# Recognition of a DUF4258 domain-containing protein by a minibinder

The surface that this binder covers on its target, a bacterial DUF4258 domain-containing protein, combines an exposed strand edge, a helical face of mixed hydrophobic and polar character, and neighboring loops. The binder is a 94-residue miniprotein. All structures and binding outcomes described here come from computation rather than measurement.

Target sequence: MLPEPLRPPVAKKLVLRIISEGIVTYSQPHAEEQMKKRRISMVDCINVLRGGSVREGEYENGSWRYQVHTPKMCVVIRFESDTILEVVTAWREK

Starting binder sequence: NDYKTEVTDEDFEEVFAAMREAAEQLNLEVTILSAQFDEKNRALVVSFILTDLDSGMSSNAAFVANFRQVTLEEFKASIKTRFQAAKDHFKAQQ

In silico complex, binder last:
């Protein structure tokens, strides 16, 4: 079990590790539908997760969620394990 | 085995073949949705649907080959481990 909430530098390190050694998934069906409407691809999400800044975790709906921000986009994730993370939602910033 | 700076059609075919082989070994079905090489970041991002043939569960997923850190052969060898993590996740959700 991960010792959540992870502080932002720890969460960022784990995000990078999961991208390079694990798997990124979507929340079905909500995240897929929302990202399709917003024309946001998995590649877009991966780029935000690699380059963005992780904020303090927030507990919501039974799990810890982390916002990852660039100037142009936000991606919200949760950690399923130390090898899998799930994209909960994403949106473009104005 | 050089760290890739460009990804050819043959390289894509090798990755896809390795993905299908790893899926078969774990009784998973993989449907490849897209594969894109981000030349600036030397990252190959592959998006796919992974279905667990034992449980019937499916997930949209992605993973990344970071060719700043791994060779093509090292990435291909990692695929089964990444799919095993997804398989274990499907079991935990039953």
């Amino acid at each position: 079990m991960l010792p959540e909430p992870l502080r932002p530098p720890v969460a960022k390190k784990l995000v990078l590790r999961i991208i390079s050694e694990g798997i990124v998934t979507y929340s079905q069906p909500h995240a897929e539908e929302q990202m399709k409407k917003r024309r946001i691809s998995m590649v877009d999400c991966i780029n935000v997760l690699r380059g963005g800044s992780v904020r303090e975790g927030e507990y919501e709906n039974g799990s810890w969620r982390y916002q990852v921000h660039t100037p142009k986009m936000c991606v919200v994730i949760r950690f399923e394990s130390d090898t899998i993370l799930e994209v909960v939602t994403a949106w473009r910033e104005k | 085995n050089d760290y890739k700076t460009e990804v050819t059609d043959e390289d894509f075919e090798e990755v896809f073949a390795a993905m299908r082989e790893a899926a078969e070994q774990l009784n998973l079905e993989v449907t490849i949705l897209s594969a894109q090489f981000d030349e600036k970041n030397r990252a190959l991002v592959v998006s796919f649907i992974l279905t667990d043939l034992d449980s019937g569960m499916s997930s949209n997923a992605a993973f990344v080959a970071n060719f700043r850190q791994v060779t093509l052969e090292e990435f291909k060898a990692s695929i089964k481990t990444r799919f095993q993590a997804a398989k274990d996740h499907f079991k935990a959700q039953q």

In the starting model, Asn60 and Ala62 of the binder's third strand form backbone hydrogen bonds with target Tyr26 and Val24. Binder Gln36, Val45 and Val64 cover a hydrophobic patch made of target Ile19, Val43 and Ile46. From the binder's second helix, Arg82 reaches the target backbone around Gly22, and His89 meets target Glu80 and Ile84. Each mutant is made from and compared with the current lead, initially this starting design.

## V45Y

Val45, on the binder's second strand, rests against target Val43 and Ile46. Replacing it with tyrosine leaves predicted binding about the same, and the starting design is retained. The tyrosine keeps those partners, adds target Met42, and hydrogen-bonds to target Asn47 and Arg50. These gains may only offset the cost of accommodating a larger side chain.

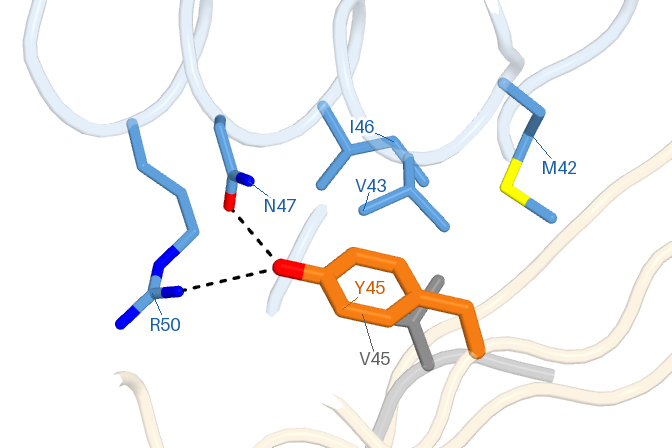
V45Y, with the old side chain in gray, the new one in orange, and target Met42, Val43, Ile46, Asn47 and Arg50 in blue. Only one of the repeated predictions is pictured each time, with dashes for its possible hydrogen bonds; only those that persist from model to model count as bonds in the text.

## A43I

Binder Ala43, on the same strand, only grazes target Arg50. Isoleucine here is strongly favored by the calculation, and the mutant becomes the current lead. Ile43 packs against target Ile46, while binder Asp38 gains contact with target Val43, and binder Asp38 and Asn41 both hydrogen-bond to target Asn47. Binder Arg82 loses its bond to target Ile19. The larger aliphatic group probably fills a gap and settles this part of the sheet against the target helix.

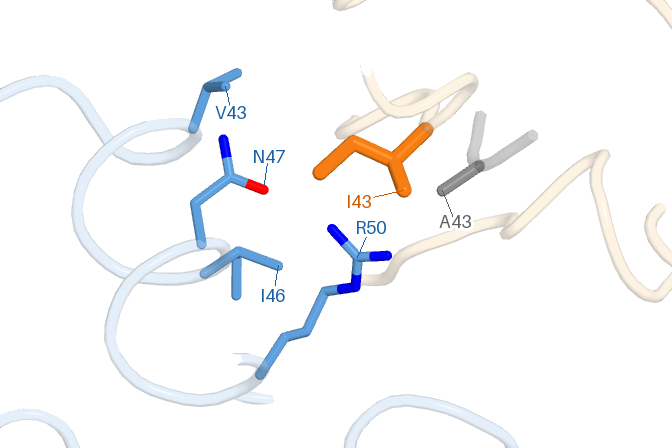
A43I beside target Val43, Ile46, Asn47 and Arg50.

## A85F

In the binder's second helix, Ala85 makes only glancing contact with target Thr83 and Ile84. Substitution by phenylalanine is predicted to boost binding and is carried forward. The ring lies against target Gly22 and Thr83, suggesting that the benefit comes from reaching a loop surface for which alanine is too short.

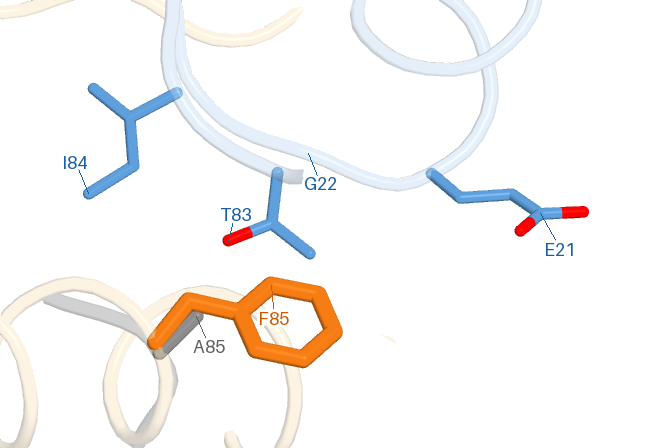
A85F with target Glu21, Gly22, Thr83 and Ile84.

## I43L

In the current lead, binder Ile43 touches target Ile46 and Arg50. The calculation is indifferent to its replacement by leucine, so isoleucine stays. Leu43 retains only the contact with Arg50, which suggests that aliphatic bulk against this helix matters more than the exact branching.

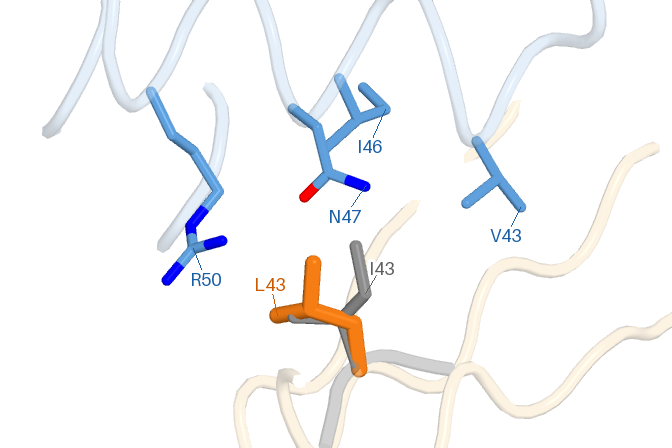
I43L near target Val43, Ile46, Asn47 and Arg50.

## V45M

Methionine replaces binder Val45, which in the current lead contacts target Met42 and Val43. The mutant is strongly disfavored by the calculation and is set aside. Met45 adds target Ile46, but binder Val64 loses that same residue, and binder Asp38 loses its hold on target Val43 and Asn47. The long, flexible chain appears to make its contacts at its neighbors' expense.

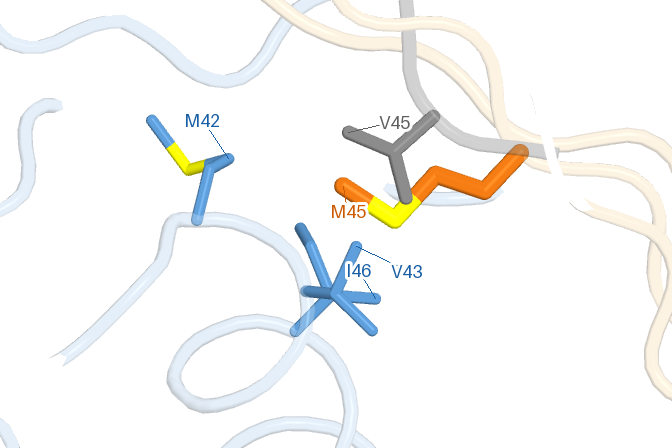
V45M with target Met42, Val43 and Ile46.

## D38S

Asp38, on the binder's first strand, leans on target Val43 and hydrogen-bonds to target Asn47. Serine in its place is predicted to diminish binding, and aspartate is kept. Ser38 has no persistent partner on the target, and binder Val45 loses target Met42. Although serine can form hydrogen bonds, it is probably too short to span this distance.

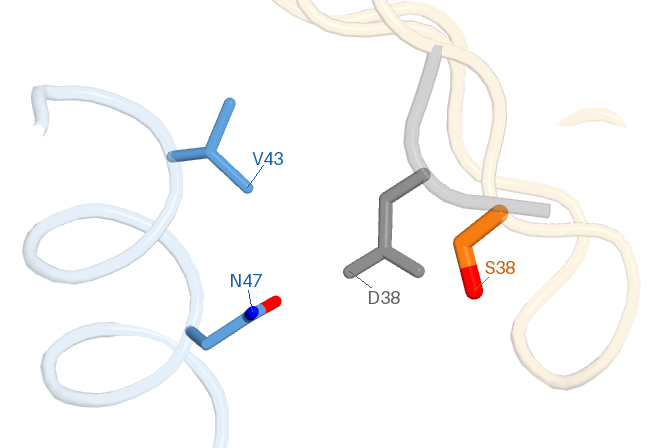
D38S with target Val43 and Asn47.

## R82S

Binder Arg82 hydrogen-bonds to the backbone of target Ser20 and Gly22 and lies along target Glu21, Gly22 and Ile23. Shortening it to serine is predicted to diminish binding sharply, so the current lead stands. Only the Ile23 contact survives. Carbonyl oxygens left exposed at the end of a helix are natural partners for a guanidinium group, and losing that pairing likely explains the penalty.

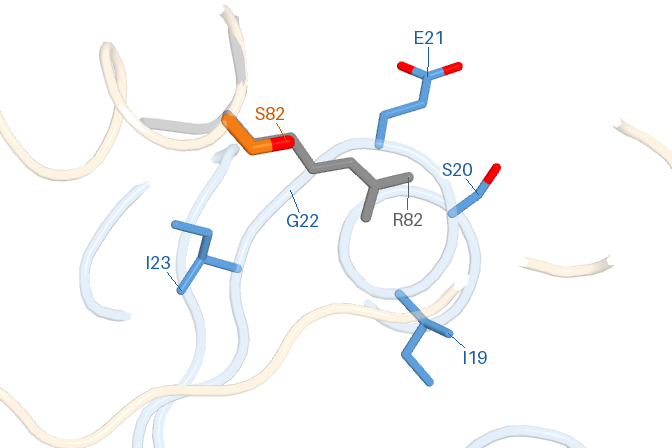
R82S beside the target segment from Ile19 to Ile23.

## Q36V and S47Q

This mutant places valine at binder Gln36, a first-strand residue touching target Val43, and glutamine at binder Ser47, a second-strand residue that scarcely reaches target Tyr26 and Met42. The pair is favored by the calculation, and both substitutions enter the current lead. Val36 keeps the Val43 contact, while Gln47 packs against Tyr26 and Met42 and hydrogen-bonds to the tyrosine. Glutamine's reach and valine's preference for strands could each contribute, but their effects cannot be separated.

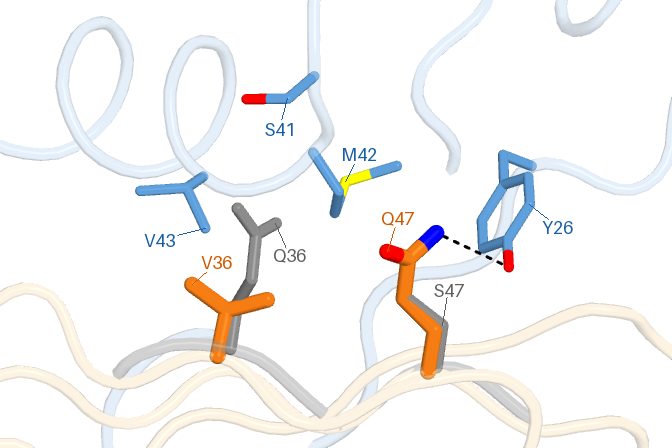
S47Q and Q36V with target Tyr26, Ser41, Met42 and Val43.

## V45M and A61H

Binder Val45, now against target Val43 and Ile46, becomes methionine, while Ala61, which skims target Ile23 through Tyr26 from the binder's third strand, becomes histidine. The calculation disfavors the combination, and neither is kept. Met45 exchanges target Ile46 for Met42, and His61 meets target Ile23. Binder Val36 and Asn41 lose target Val43 and Asn47, respectively. Methionine is a plausible cause given its earlier result, although the histidine's effect is unresolved.

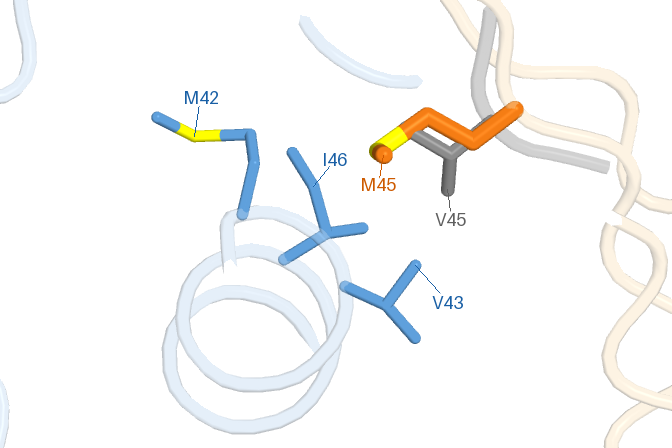
The V45M substitution of this pair, with target Met42, Val43 and Ile46.

## D38F

Phenylalanine takes the place of binder Asp38, the partner of target Val43 and Asn47. Binding is predicted to diminish greatly, and the substitution is dropped. The ring still touches Val43 but cannot reproduce the hydrogen bond to Asn47. Binder Val36 also loses target Val43, though binder Asn60 gains a bond to target Glu32. Hydrophobic bulk seems a poor replacement for the polar interaction here.

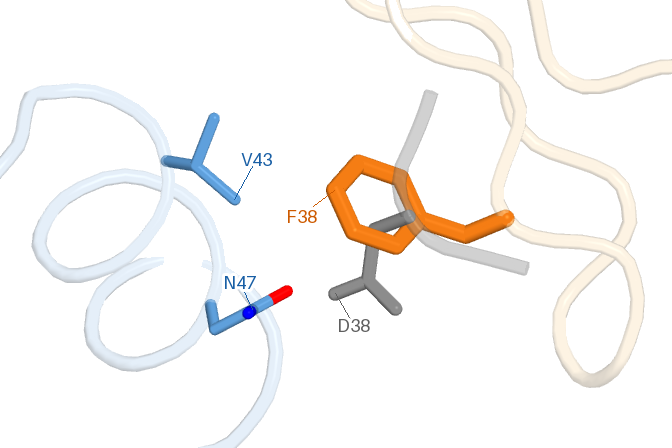
D38F beside target Val43 and Asn47.

## D38H and I43N

Histidine replaces binder Asp38, which engages target Val43 and Asn47, and asparagine replaces binder Ile43, which covers target Ile46 and Arg50. Together they are heavily disfavored by the calculation and go no further. Both new side chains merely brush the target helix. Binder Val36 loses target Val43, while binder Ala61 picks up target Thr25. The grip on the helix probably loosens, with an unknown share due to each substitution.

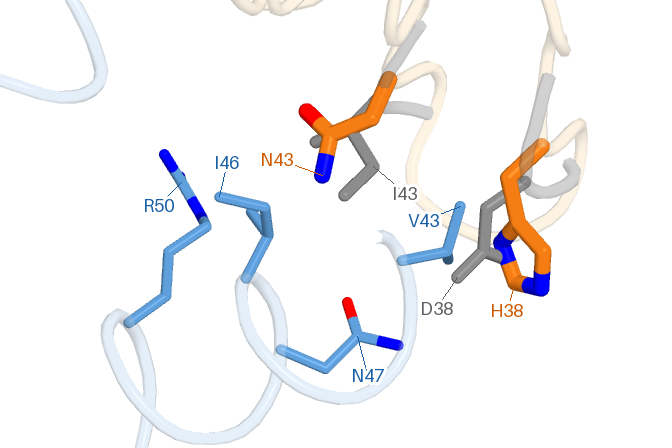
I43N and D38H with target Val43, Ile46, Asn47 and Arg50.

## V45K

Lysine is substituted for binder Val45 where it meets target Val43 and Ile46. The calculation strongly disfavors this mutant, so valine remains. Lys45 preserves the packing and hydrogen-bonds to target Asn47, but binder Asp38 and Asn41 lose their bonds to that residue, and Asp38 leaves target Val43. The lysine probably disrupts this polar network, a cost that new contacts from binder Asn60 to target Glu32 and binder Ala62 to target Met42 do not repay.

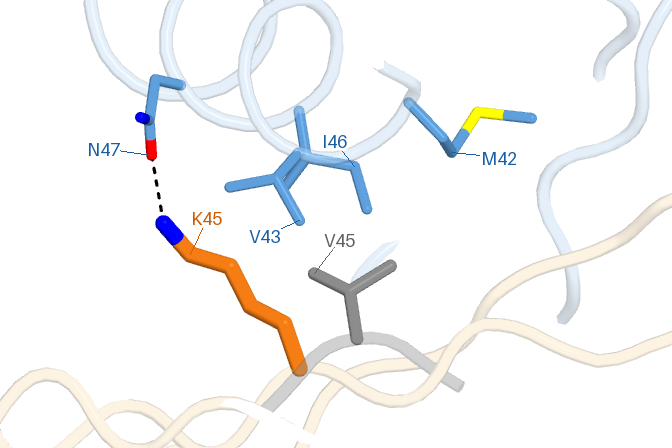
V45K with target Met42, Val43, Ile46 and Asn47.

## F48V

Phe48, on the binder's second strand, has only marginal contact with target Tyr26. Valine here is neither favored nor disfavored by the calculation and is not adopted. Val48 makes no lasting target contact, and binder Gln47 and Asn60 lose their hydrogen bonds to Tyr26. Binder Phe63 takes over target Ile23 from binder Arg82, which gains a bond to the backbone of target Ile19. These indirect changes may roughly cancel.

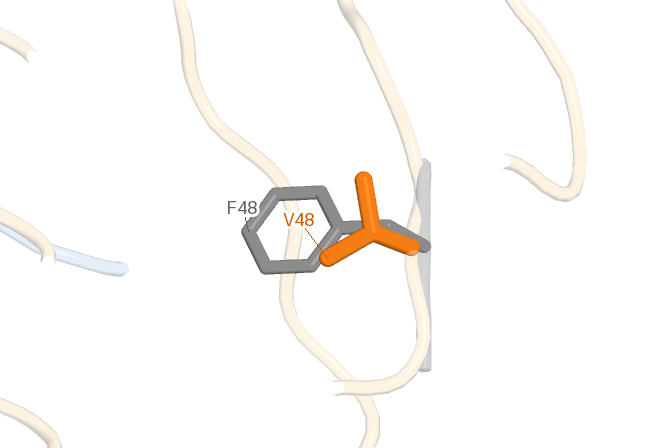
F48V, with no target residue near enough to be drawn.

## A62S and F85S

Serine replaces both binder Ala62, whose backbone pairs with target Val24, and binder Phe85, which rests on target Gly22 and Thr83. This mutant is predicted to diminish binding, leaving the current lead unchanged. Ser62 keeps the backbone pairing and hydrogen-bonds to target Tyr26, while Ser85 bonds to Thr83. Binder Ala61 gains target Thr25, but Tyr26 loses its bond to binder Gln47 and its packing with binder Asn60, and binder Asp38 slips off target Val43. The new hydrogen bonds apparently fail to cover the losses, though neither serine can be blamed alone.

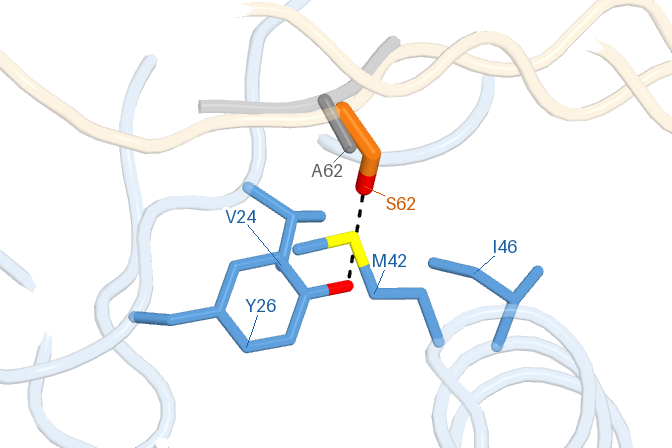
The A62S substitution of this pair, with target Val24, Tyr26, Met42 and Ile46.

## Q47R

Binder Gln47 hydrogen-bonds to target Tyr26 and packs against both it and target Met42. With arginine in its place, computed binding is essentially unchanged, and glutamine is retained. Arg47 keeps the hydrogen bond and the Met42 contact, and trades packing on Tyr26 for a salt bridge with target Glu32. The cost of desolvating the charges may absorb any gain.

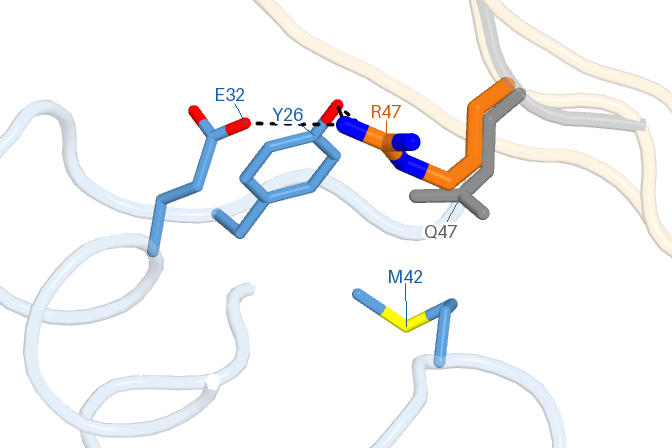
Q47R with target Tyr26, Glu32 and Met42.

## Q69T

Gln69 lies in a binder loop and has no regular contact with the target. Changing it to threonine makes no appreciable difference to predicted binding, and the current lead stays. Thr69 likewise finds no partner, consistent with a position outside the interface.

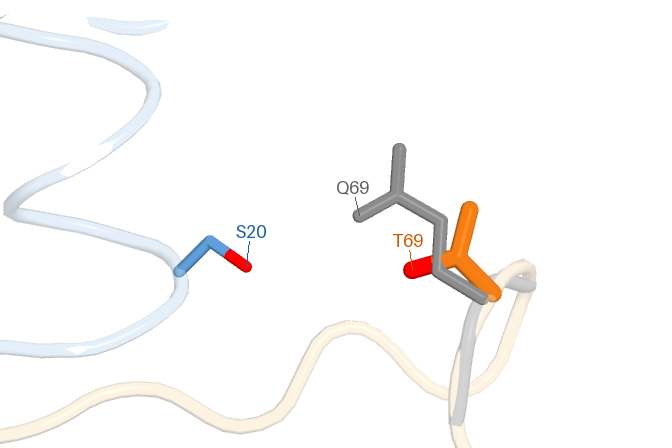
Q69T with target Ser20.

## F85N

Asparagine replaces binder Phe85, whose ring covers target Gly22 and Thr83. The calculation rates the two designs about equally, so phenylalanine is kept. Asn85 gives up Gly22 but still packs against Thr83. Reaching that threonine may therefore matter more than having an aromatic ring.

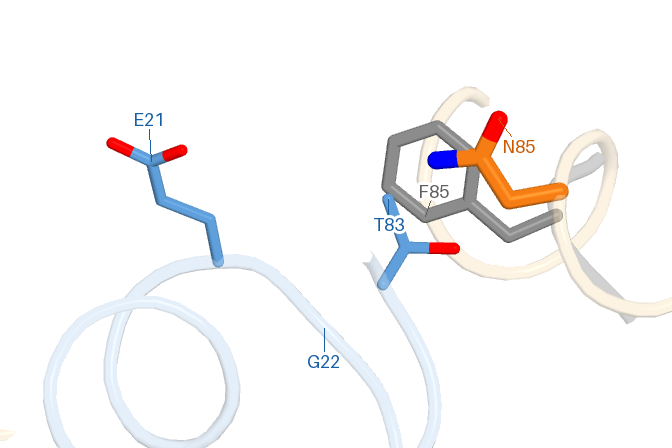
F85N beside target Glu21, Gly22 and Thr83.

## The resulting design

The best design in the series carries Q36V, A43I, S47Q and A85F. It is strongly favored by the calculation over the starting binder, and its interface is predicted with confidence.

Final binder sequence: NDYKTEVTDEDFEEVFAAMREAAEQLNLEVTILSAVFDEKNRILVVQFILTDLDSGMSSNAAFVANFRQVTLEEFKASIKTRFQFAKDHFKAQQ

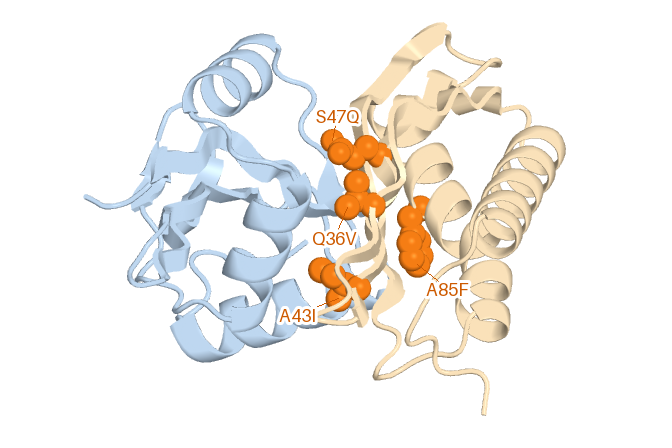
The whole final complex, with the target in pale blue, the binder in pale orange, and side chains that differ from the start as orange spheres.

## What this target wants from a binder

Along the target helix bearing Val43, Ile46, Asn47 and Arg50, the predictions favor isoleucine or leucine at binder position 43, a compact valine at 45 (tyrosine is tolerated), and aspartate at 38, which joins binder Asn41 in hydrogen-bonding to target Asn47. Around target Gly22 and Thr83, they favor arginine at binder position 82 to engage the backbone, and a side chain at 85 large enough to pack on the threonine. Valine at binder position 36 is favored in combination with a long polar residue at 47 that reaches target Tyr26. The backbone pairing of binder Ala62 and the contacts of binder Val64 and His89 persist in the final model, although their individual importance is untested.

The predictions argue against serine at binder position 82, serine or phenylalanine at 38, and methionine or lysine at 45. More generally, an added contact does not ensure better predicted binding, especially when neighboring residues lose their hold on target Val43 and Asn47.